A tryptophan on a beta strand is the landmark of this site, with a second tryptophan two positions along and lysines and acidic residues around the pair. The target is a DUF2188 domain-containing protein from Telmatospirillum, possibly just one domain of it, and the binder is an 81-residue helical minibinder.

Target sequence: MPASDWKTITTDDYAADGISTVERAEFGRSTVDIFPCPQNKGKWKYVIDGKVWGWSDDRESAMRDAEVNGWDSEANTLYGRHMRP

Starting binder: MLTPAERLVELTMQLVDLLIKAANGEMSIKEVNQKANALFEEMQTEVGKMPEKDKEAAQRIVNGTAKYFNKKLDKIEALLQ

In silico complex, binder last:
């Protein structure tokens, strides 16, 4: 299951958000983090390669949105363009 | 005092300014990204102030704006390297 590829990570990267743990996955060359948004109750923030990308209505939506956009990120797209047969 | 919708427009114009600075080499990609992330947070705050009936559409605008910005910034970064 794609959901089993997510790991809970303790990190300082989101201290400004008031968050010390995130759920992290990797999709190709992109690293994606999701976590509940303290400023926007019920929303989950997704961050791709250190860039805020958006907010989703729940954890599962954030996982889906983050995966789609992680694969569609420029890190994957630009690099994949050079590596395509 | 600006309405939440007017604030989103203002914040979008600030994002455009950041892209110009990145493209011109006036600001590092790292600093541009840090400032842009803060602006996206401000946009999200404005979504929270909107009537419930408008929040879904506003959320899609914020997410779409962040996606567009991040893809443009990545292209600028690649061209500078």
């Amino acid at each position: 299951m794609p959901a089993s590829d997510w790991k809970t990570i303790t990190t300082d990267d989101y201290a400004a958000d008031g968050i010390s743990t995130v759920e992290r996955a990797e999709f190709g060359r992109s690293t994606v983090d999701i976590f509940p948004c303290p400023q926007n109750k019920g929303k989950w923030k997704y961050v791709i390669d250190g860039k805020v990308w958006g907010w989703s209505d729940d954890r599962e939506s954030a996982m889906r949105d983050a995966e789609v956009n992680g694969w569609d990120s420029e890190a994957n797209t630009l690099y994949g363009r050079h590596m395509r047969p | 005092m600006l309405t939440p919708a007017e604030r989103l427009v203002e914040l979008t114009m600030q994002l455009v300014d950041l892209l110009i600075k990145a493209a011109n080499g006036e600001m590092s990609i790292k600093e541009v990204n840090q400032k842009a992330n803060a602006l996206f947070e401000e946009m999200q705050t404005e979504v929270g102030k909107m009537p419930e009936k408008d929040k879904e559409a506003a959320q899609r605008i914020v997410n779409g704006t962040a996606k567009y910005f991040n893809k443009k910034l990545d292209k600028i970064e690649a061209l500078l390297q």

All structures here are predicted, and every verdict on binding comes from assessing those modelled interfaces, with nothing measured.

The binder's second and third helices face the target stretch from Gly50 to Trp55, which includes the landmark Trp53. Each round makes one or two replacements in the incumbent, the best design so far, and is judged against it.

## Round 1: position 70

Changing the binder's asparagine 70 to glutamine gives a far poorer predicted binder. Asn70 lies against the target's Lys51 and Trp53 and hydrogen bonds to the backbone of Val52. Glutamine offers the same amide on a longer side chain, yet the model cannot place this variant reliably. A backbone partner has little freedom to move, so the extra reach may spoil the fit.

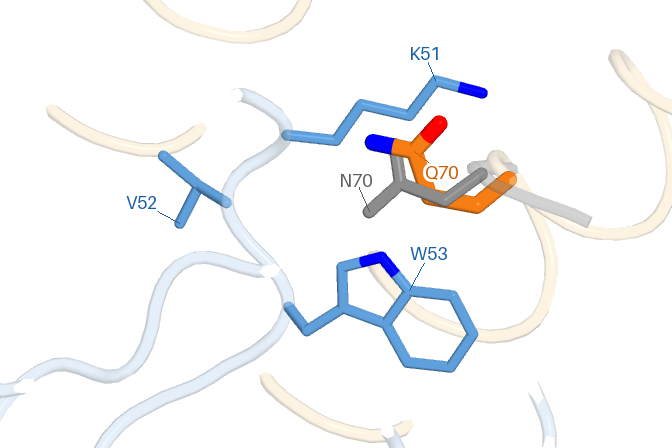
Asparagine 70 to glutamine beside target Lys51, Val52 and Trp53, with the old side chain gray, the new one orange and target residues blue. In every panel, a dashed line is a polar contact in that particular model; a bond that most other predictions lack is treated as absent in the text.

## Round 2: positions 48 and 75

With glycine 48 to serine and lysine 75 to arginine, the design outperforms the start in silico and becomes the incumbent. Ser48, on helix 2, rests against the target's Asn40, where glycine made no consistent contact. Arg75 gives up the lysine's faint touch on target Glu74. The new contact might help, but the round cannot separate the two replacements.

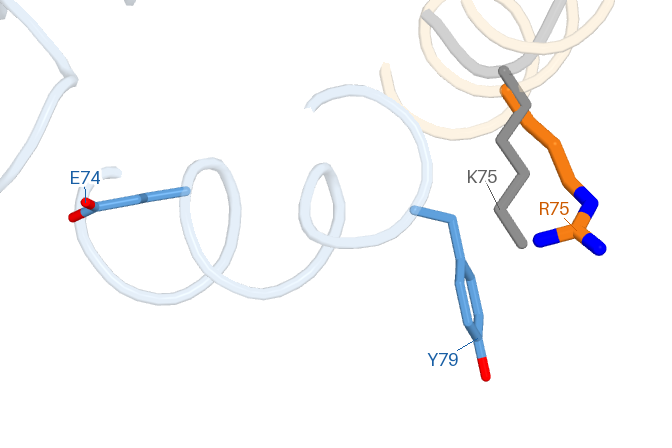
Lysine 75 to arginine, with target Glu74 and Tyr79.

## Round 3: position 8

Leucine 8 to isoleucine makes the design more likely to bind, by the model, and is carried forward. Neither side chain engages the target from this spot on helix 1. Elsewhere, the binder's Gln59 now meets target Lys43. A subtle change in how the helices sit together is possible, but the contacts offer no direct explanation.

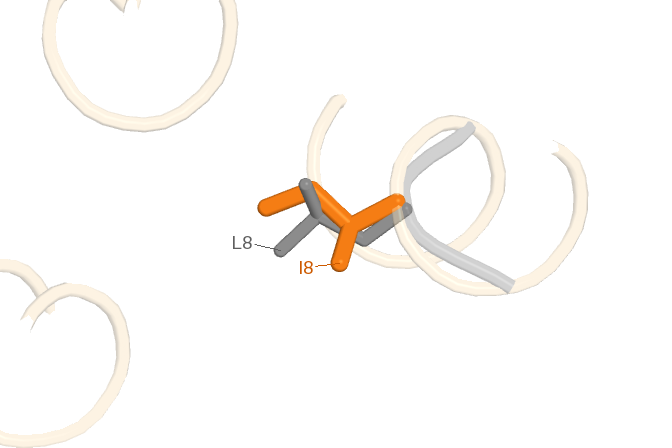
Leucine 8 to isoleucine, with no target residue near enough to draw.

## Round 4: positions 33 and 48

The next variant combines asparagine 33 to aspartate with serine 48 to glycine, and it underperforms badly in silico. In the incumbent, Asn33 only grazes the target's Gly50 and Lys51. Aspartate leans on Lys51 but forms no salt bridge. Gly48 loses touch with target Asn40, while the binder's Glu41 and Gln44 come away from Gln39, and its Gln59 from Lys43. Either replacement could be behind this loosening.

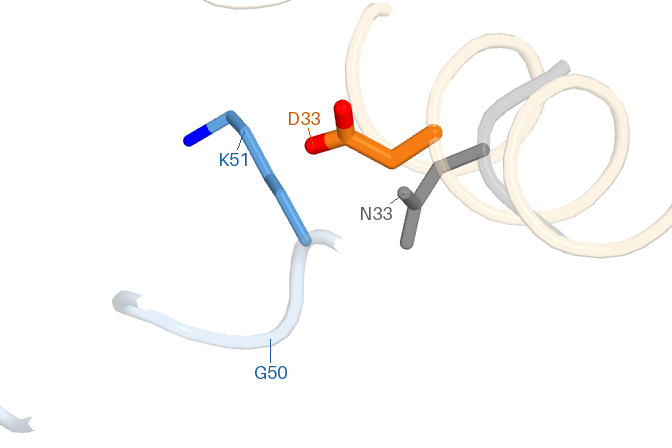
Asparagine 33 to aspartate, near target Gly50 and Lys51.

## Round 5: positions 37 and 70

Asparagine 37 to tyrosine, together with asparagine 70 to phenylalanine, leaves the design much less likely to bind, by the model. Both asparagines hydrogen bond to the target's backbone, Asn37 at Gly50 and Val52, and Asn70 at Val52. No dependable complex emerges with the rings in their place. Bulky aromatics probably cannot reproduce that close polar fit, though their separate effects are unknown.

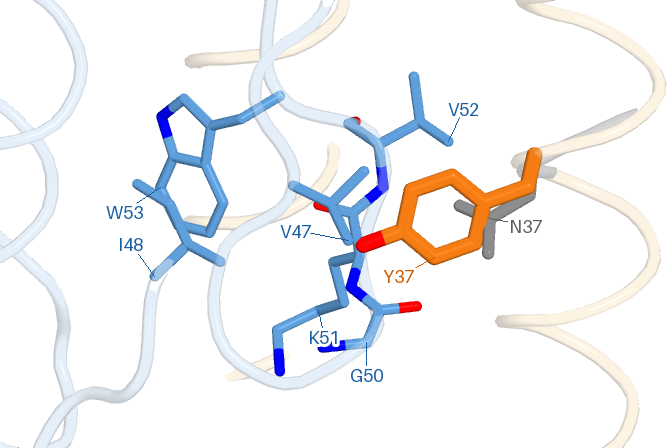
Asparagine 37 to tyrosine, overlaid on the earlier design's pose, with target Gly50, Lys51, Val52 and Trp53.

## Round 6: positions 41 and 67

A far poorer predicted binder results from glutamate 41 to lysine plus lysine 67 to arginine. Glu41 forms a salt bridge with target Lys45, though it also sits near the negative Asp17. Lys67 contacts the target's Trp53, Asn69 and Asp72. The variant's placement is too uncertain to read contacts from. Lys41 might repel Lys45, or arginine's broader tip might fit badly at 67.

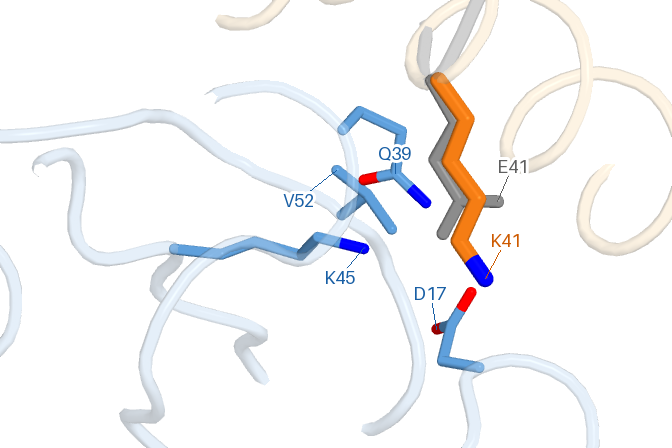
Glutamate 41 to lysine, overlaid on the earlier design's pose, among target Asp17, Gln39, Lys45 and Val52.

## Round 7: position 67

On its own, lysine 67 to asparagine underperforms the incumbent by a wide margin in silico. Lysine lays its long chain along the target's Trp53, hydrogen bonds to Asn69 and pairs its charge with Asp72. Asparagine manages only a hydrogen bond to Trp53, and helix 2 also loses contacts with target Gln39 and Asn40. The short, neutral side chain seems unable to link the ring to the polar residues beyond it.

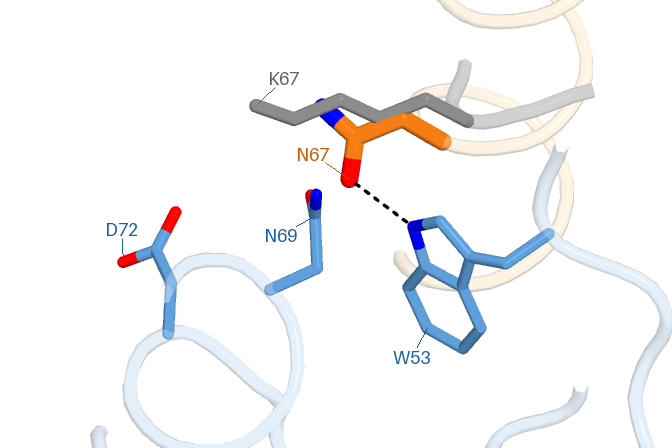
Lysine 67 to asparagine, with target Trp53, Asn69 and Asp72.

## Round 8: positions 40 and 41

Phenylalanine 40 to leucine and glutamate 41 to asparagine together yield a better predicted binder, which takes over as the incumbent. Leu40 keeps the contact with target Val52 but drops the one with Trp55. Asn41 still touches target Gln39 and trades the salt bridge to Lys45 for a hydrogen bond. A neutral amide plausibly satisfies Lys45 without repelling the nearby Asp17, although the leucine could equally account for the gain.

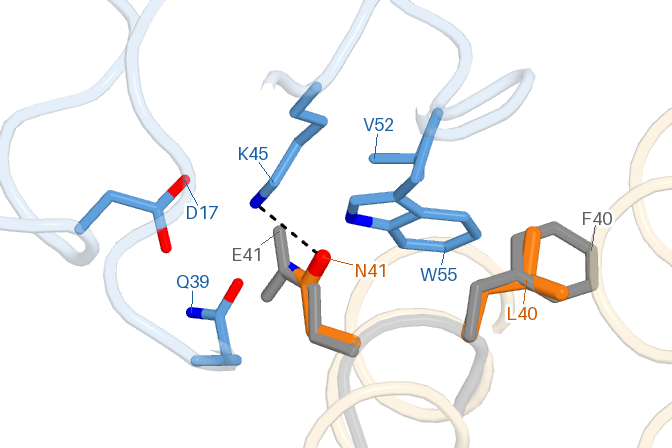
Phenylalanine 40 to leucine and glutamate 41 to asparagine, facing target Asp17, Gln39, Lys45, Val52 and Trp55.

## Round 9: positions 47 and 66

After valine 47 to lysine and alanine 66 to glycine, the design is far less likely to bind, by the model. Lys47 hydrogen bonds to target Asn40, which valine only brushed, but brings a positive charge near Lys43. Gly66 lacks the methyl that rested on target Trp53 and hardly reaches the ring. Charge repulsion, lost packing and glycine's tendency to destabilize helices are all candidate causes.

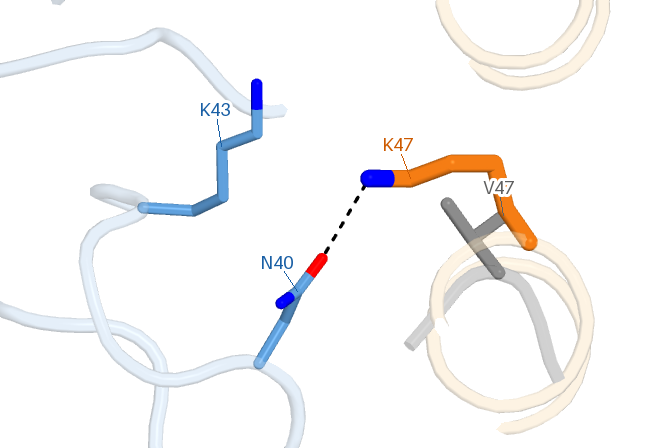
Valine 47 to lysine, next to target Asn40 and Lys43.

## Round 10: position 41

Asparagine 41 to tyrosine produces a much poorer predicted binder. The ring lies against the target's Asp17 and Gln39, and the residue gains a backbone hydrogen bond with Gln39, but the bond to Lys45 disappears. So do the links from the binder's Asn33 to Gly50 and from its Ser48 to Asn40. Despite new contacts elsewhere, the position seems to suit a smaller polar partner for Lys45.

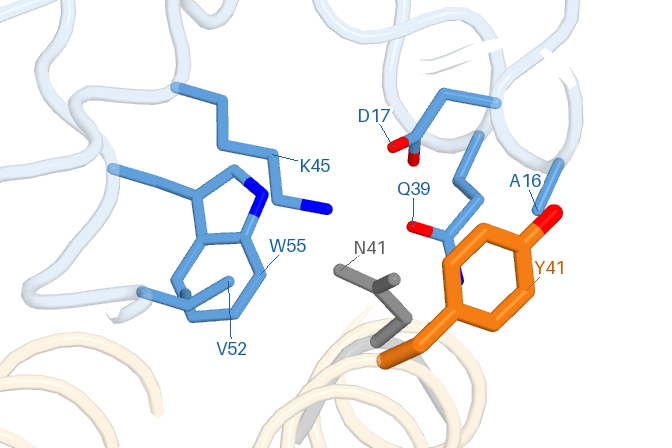
Asparagine 41 to tyrosine, with target Asp17, Gln39, Lys45 and Trp55.

## Round 11: positions 47 and 66

Pairing valine 47 to threonine with alanine 66 to leucine, the variant underperforms heavily in silico. Thr47, like valine, just skims target Asn40. Leu66 touches Val52 as well as Trp53, but the binder's Asn33 and Asn37 lose their hydrogen bonds to the target's backbone, and Asn37 turns to Asp17 and Lys45. Leucine may be wedging helix 2 away from the strand, though it is not tested alone.

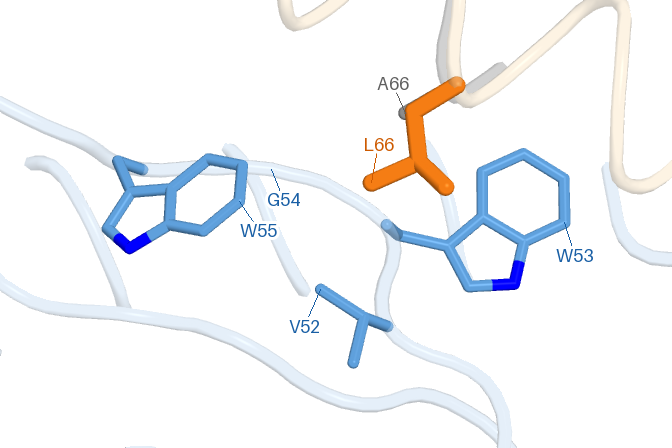
Alanine 66 to leucine, against target Val52, Trp53, Gly54 and Trp55.

## Round 12: position 78

Alanine 78 to glutamate leaves the design about as likely to bind, by the model, so the incumbent stays. Alanine has no regular partner here, near the end of helix 3, and glutamate places a negative charge near the target's Glu74. At the rim of the interface, water may screen that repulsion.

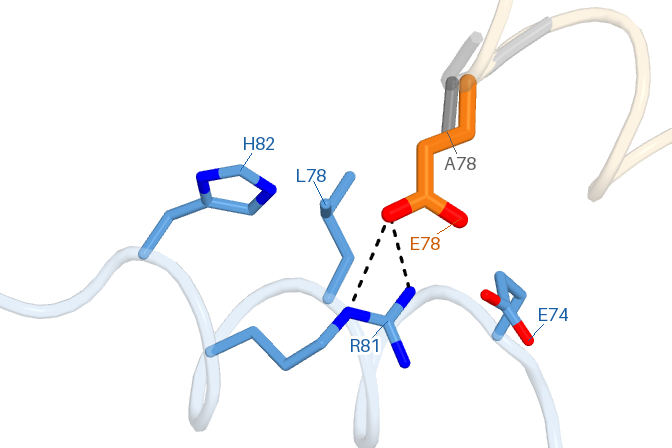
Alanine 78 to glutamate, near target Glu74, Leu78, Arg81 and His82.

## Round 13: positions 62 and 74

Valine 62 to isoleucine with aspartate 74 to asparagine performs on a par with the incumbent in silico and is not kept. Ile62 sits against target Trp55 as valine does. Asn74 stays beside target Lys51, with a hydrogen bond in place of the salt bridge, and no longer touches Glu74. Unless the effects cancel, both positions tolerate a conservative replacement.

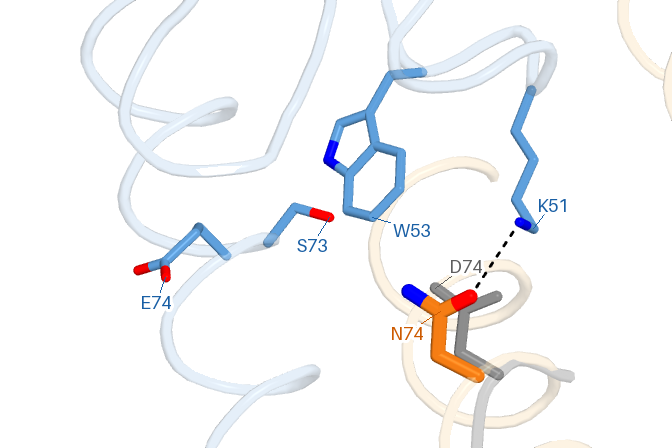
Aspartate 74 to asparagine, with target Lys51, Trp53, Ser73 and Glu74.

## Round 14: position 37

With asparagine 37 to leucine alone, the design is a far poorer predicted binder. Leucine is similar in shape and still touches target Val52, but its side chain cannot hydrogen bond to the backbone of Gly50 or Val52. The binder's Asn33 also loses its bond to Gly50, and Leu40 its contact with Val52. This suggests that the amide holds helix 2 in place along the strand.

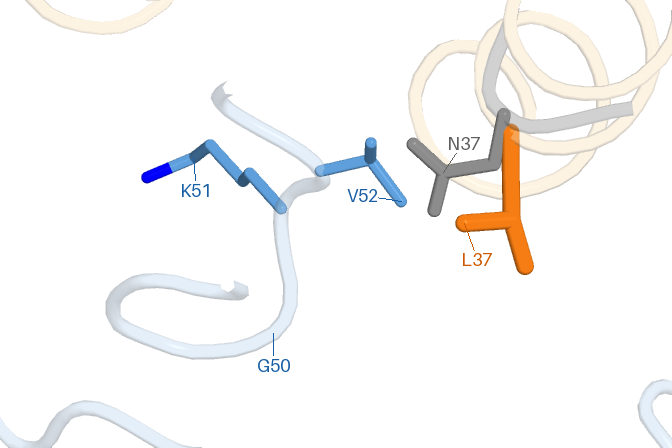
Asparagine 37 to leucine, beside target Gly50, Lys51 and Val52.

## Round 15: positions 59 and 66

The model rates glutamine 59 to tryptophan plus alanine 66 to tryptophan as much less likely to bind. Gln59 normally meets target Lys43 and Ala66 tucks against Trp53, but this variant settles into no trustworthy arrangement. Crowding at 66 would be consistent with the leucine result, although Trp59 may contribute.

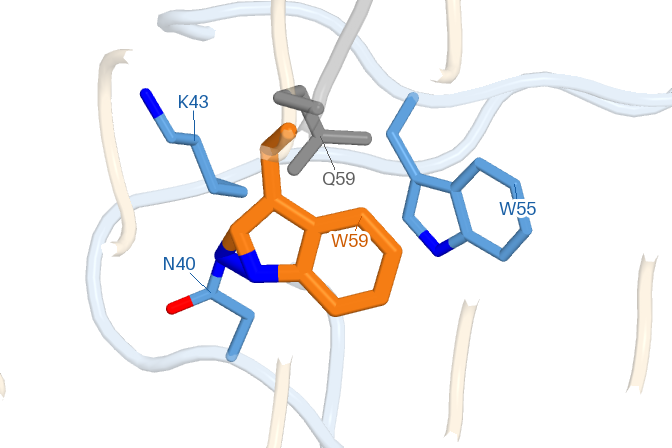
Glutamine 59 to tryptophan, with target Asn40, Lys43 and Trp55.

## Round 16: position 44

Glutamine 44 to arginine underperforms sharply in silico. Glutamine nestles among the target's Gln39, Asn40 and Trp55. Arginine keeps Asn40 and Trp55 but loses Gln39, the binder sits differently on the target, and its Ser48 parts from Asn40. The longer, charged side chain apparently fits only by displacing the binder.

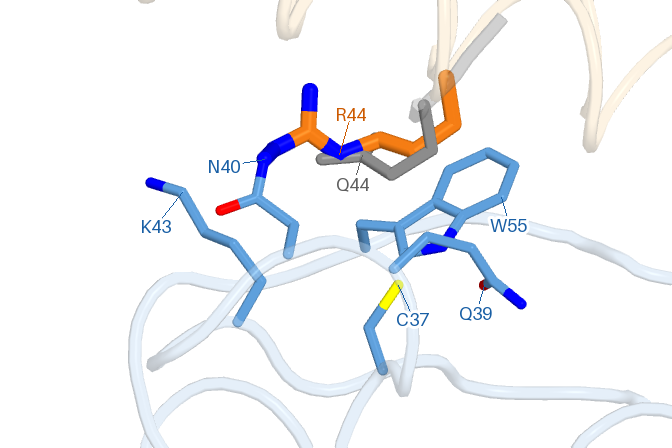
Glutamine 44 to arginine, among target Gln39, Asn40, Lys43 and Trp55.

## Round 17: positions 48 and 75

Serine 48 to glycine and arginine 75 to lysine give an equally good predicted binder, near enough, and the incumbent is retained. Contact with target Asn40 fades at 48, while Lys75 sits more firmly against Glu74. This undoes round 2 at no clear cost, so that pair's benefit may depend on the surrounding sequence. It also points tentatively to Asp33 as the trouble in round 4.

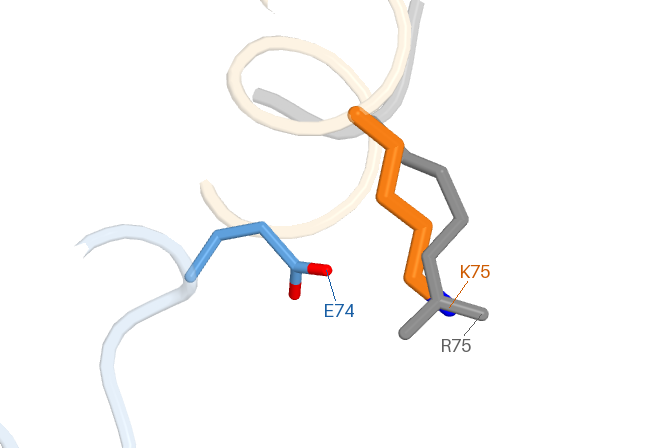
Arginine 75 to lysine, next to target Glu74.

## The resulting design

The best design overall comes from round 8. It carries Ile8, Leu40, Asn41, Ser48 and Arg75, has a confidently modelled interface, and is a far better predicted binder than the start.

Final binder: MLTPAERIVELTMQLVDLLIKAANGEMSIKEVNQKANALLNEMQTEVSKMPEKDKEAAQRIVNGTAKYFNKKLDRIEALLQ

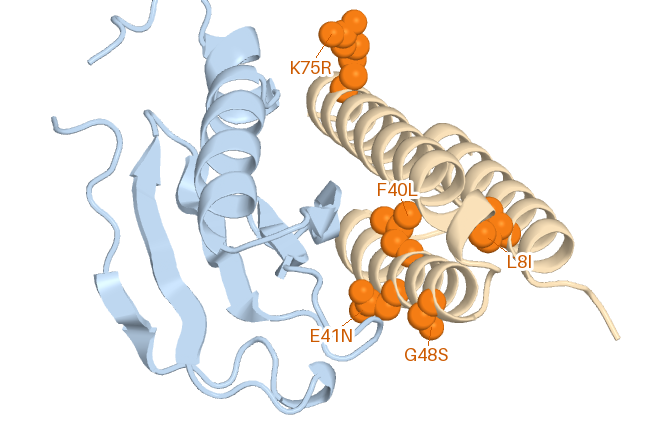
The whole final complex, with the target pale blue, the binder pale orange and side chains that differ from the start as orange spheres.

## What this target wants

The predictions favor short amides that hydrogen bond to the target's backbone around Gly50 and Val52. The binder's Asn37 and Asn70 are the clearest cases, since leucine at 37 and even glutamine at 70 are each very costly. Asn33 probably serves the same purpose.

Around the target's Trp53, they favor lysine at binder position 67, long enough to lie along the ring and reach Asn69 and Asp72. Alanine looks the safest choice at 66, though its alternatives all come with a second replacement. Near target Trp55 and the Gln39 loop, the preferred set is Gln44, valine or isoleucine at 62, and Leu40 paired with Asn41, which hydrogen bonds to Lys45.

Binder positions 48, 74, 75 and 78 appear more forgiving. The modelled results argue against aromatic bulk at 37, 41, 66 and 70, against arginine at 44, and probably against positive charge facing the target's Lys43 or Lys45. Above all, they disfavor added contact that comes at the expense of the hydrogen bonds to the target's backbone.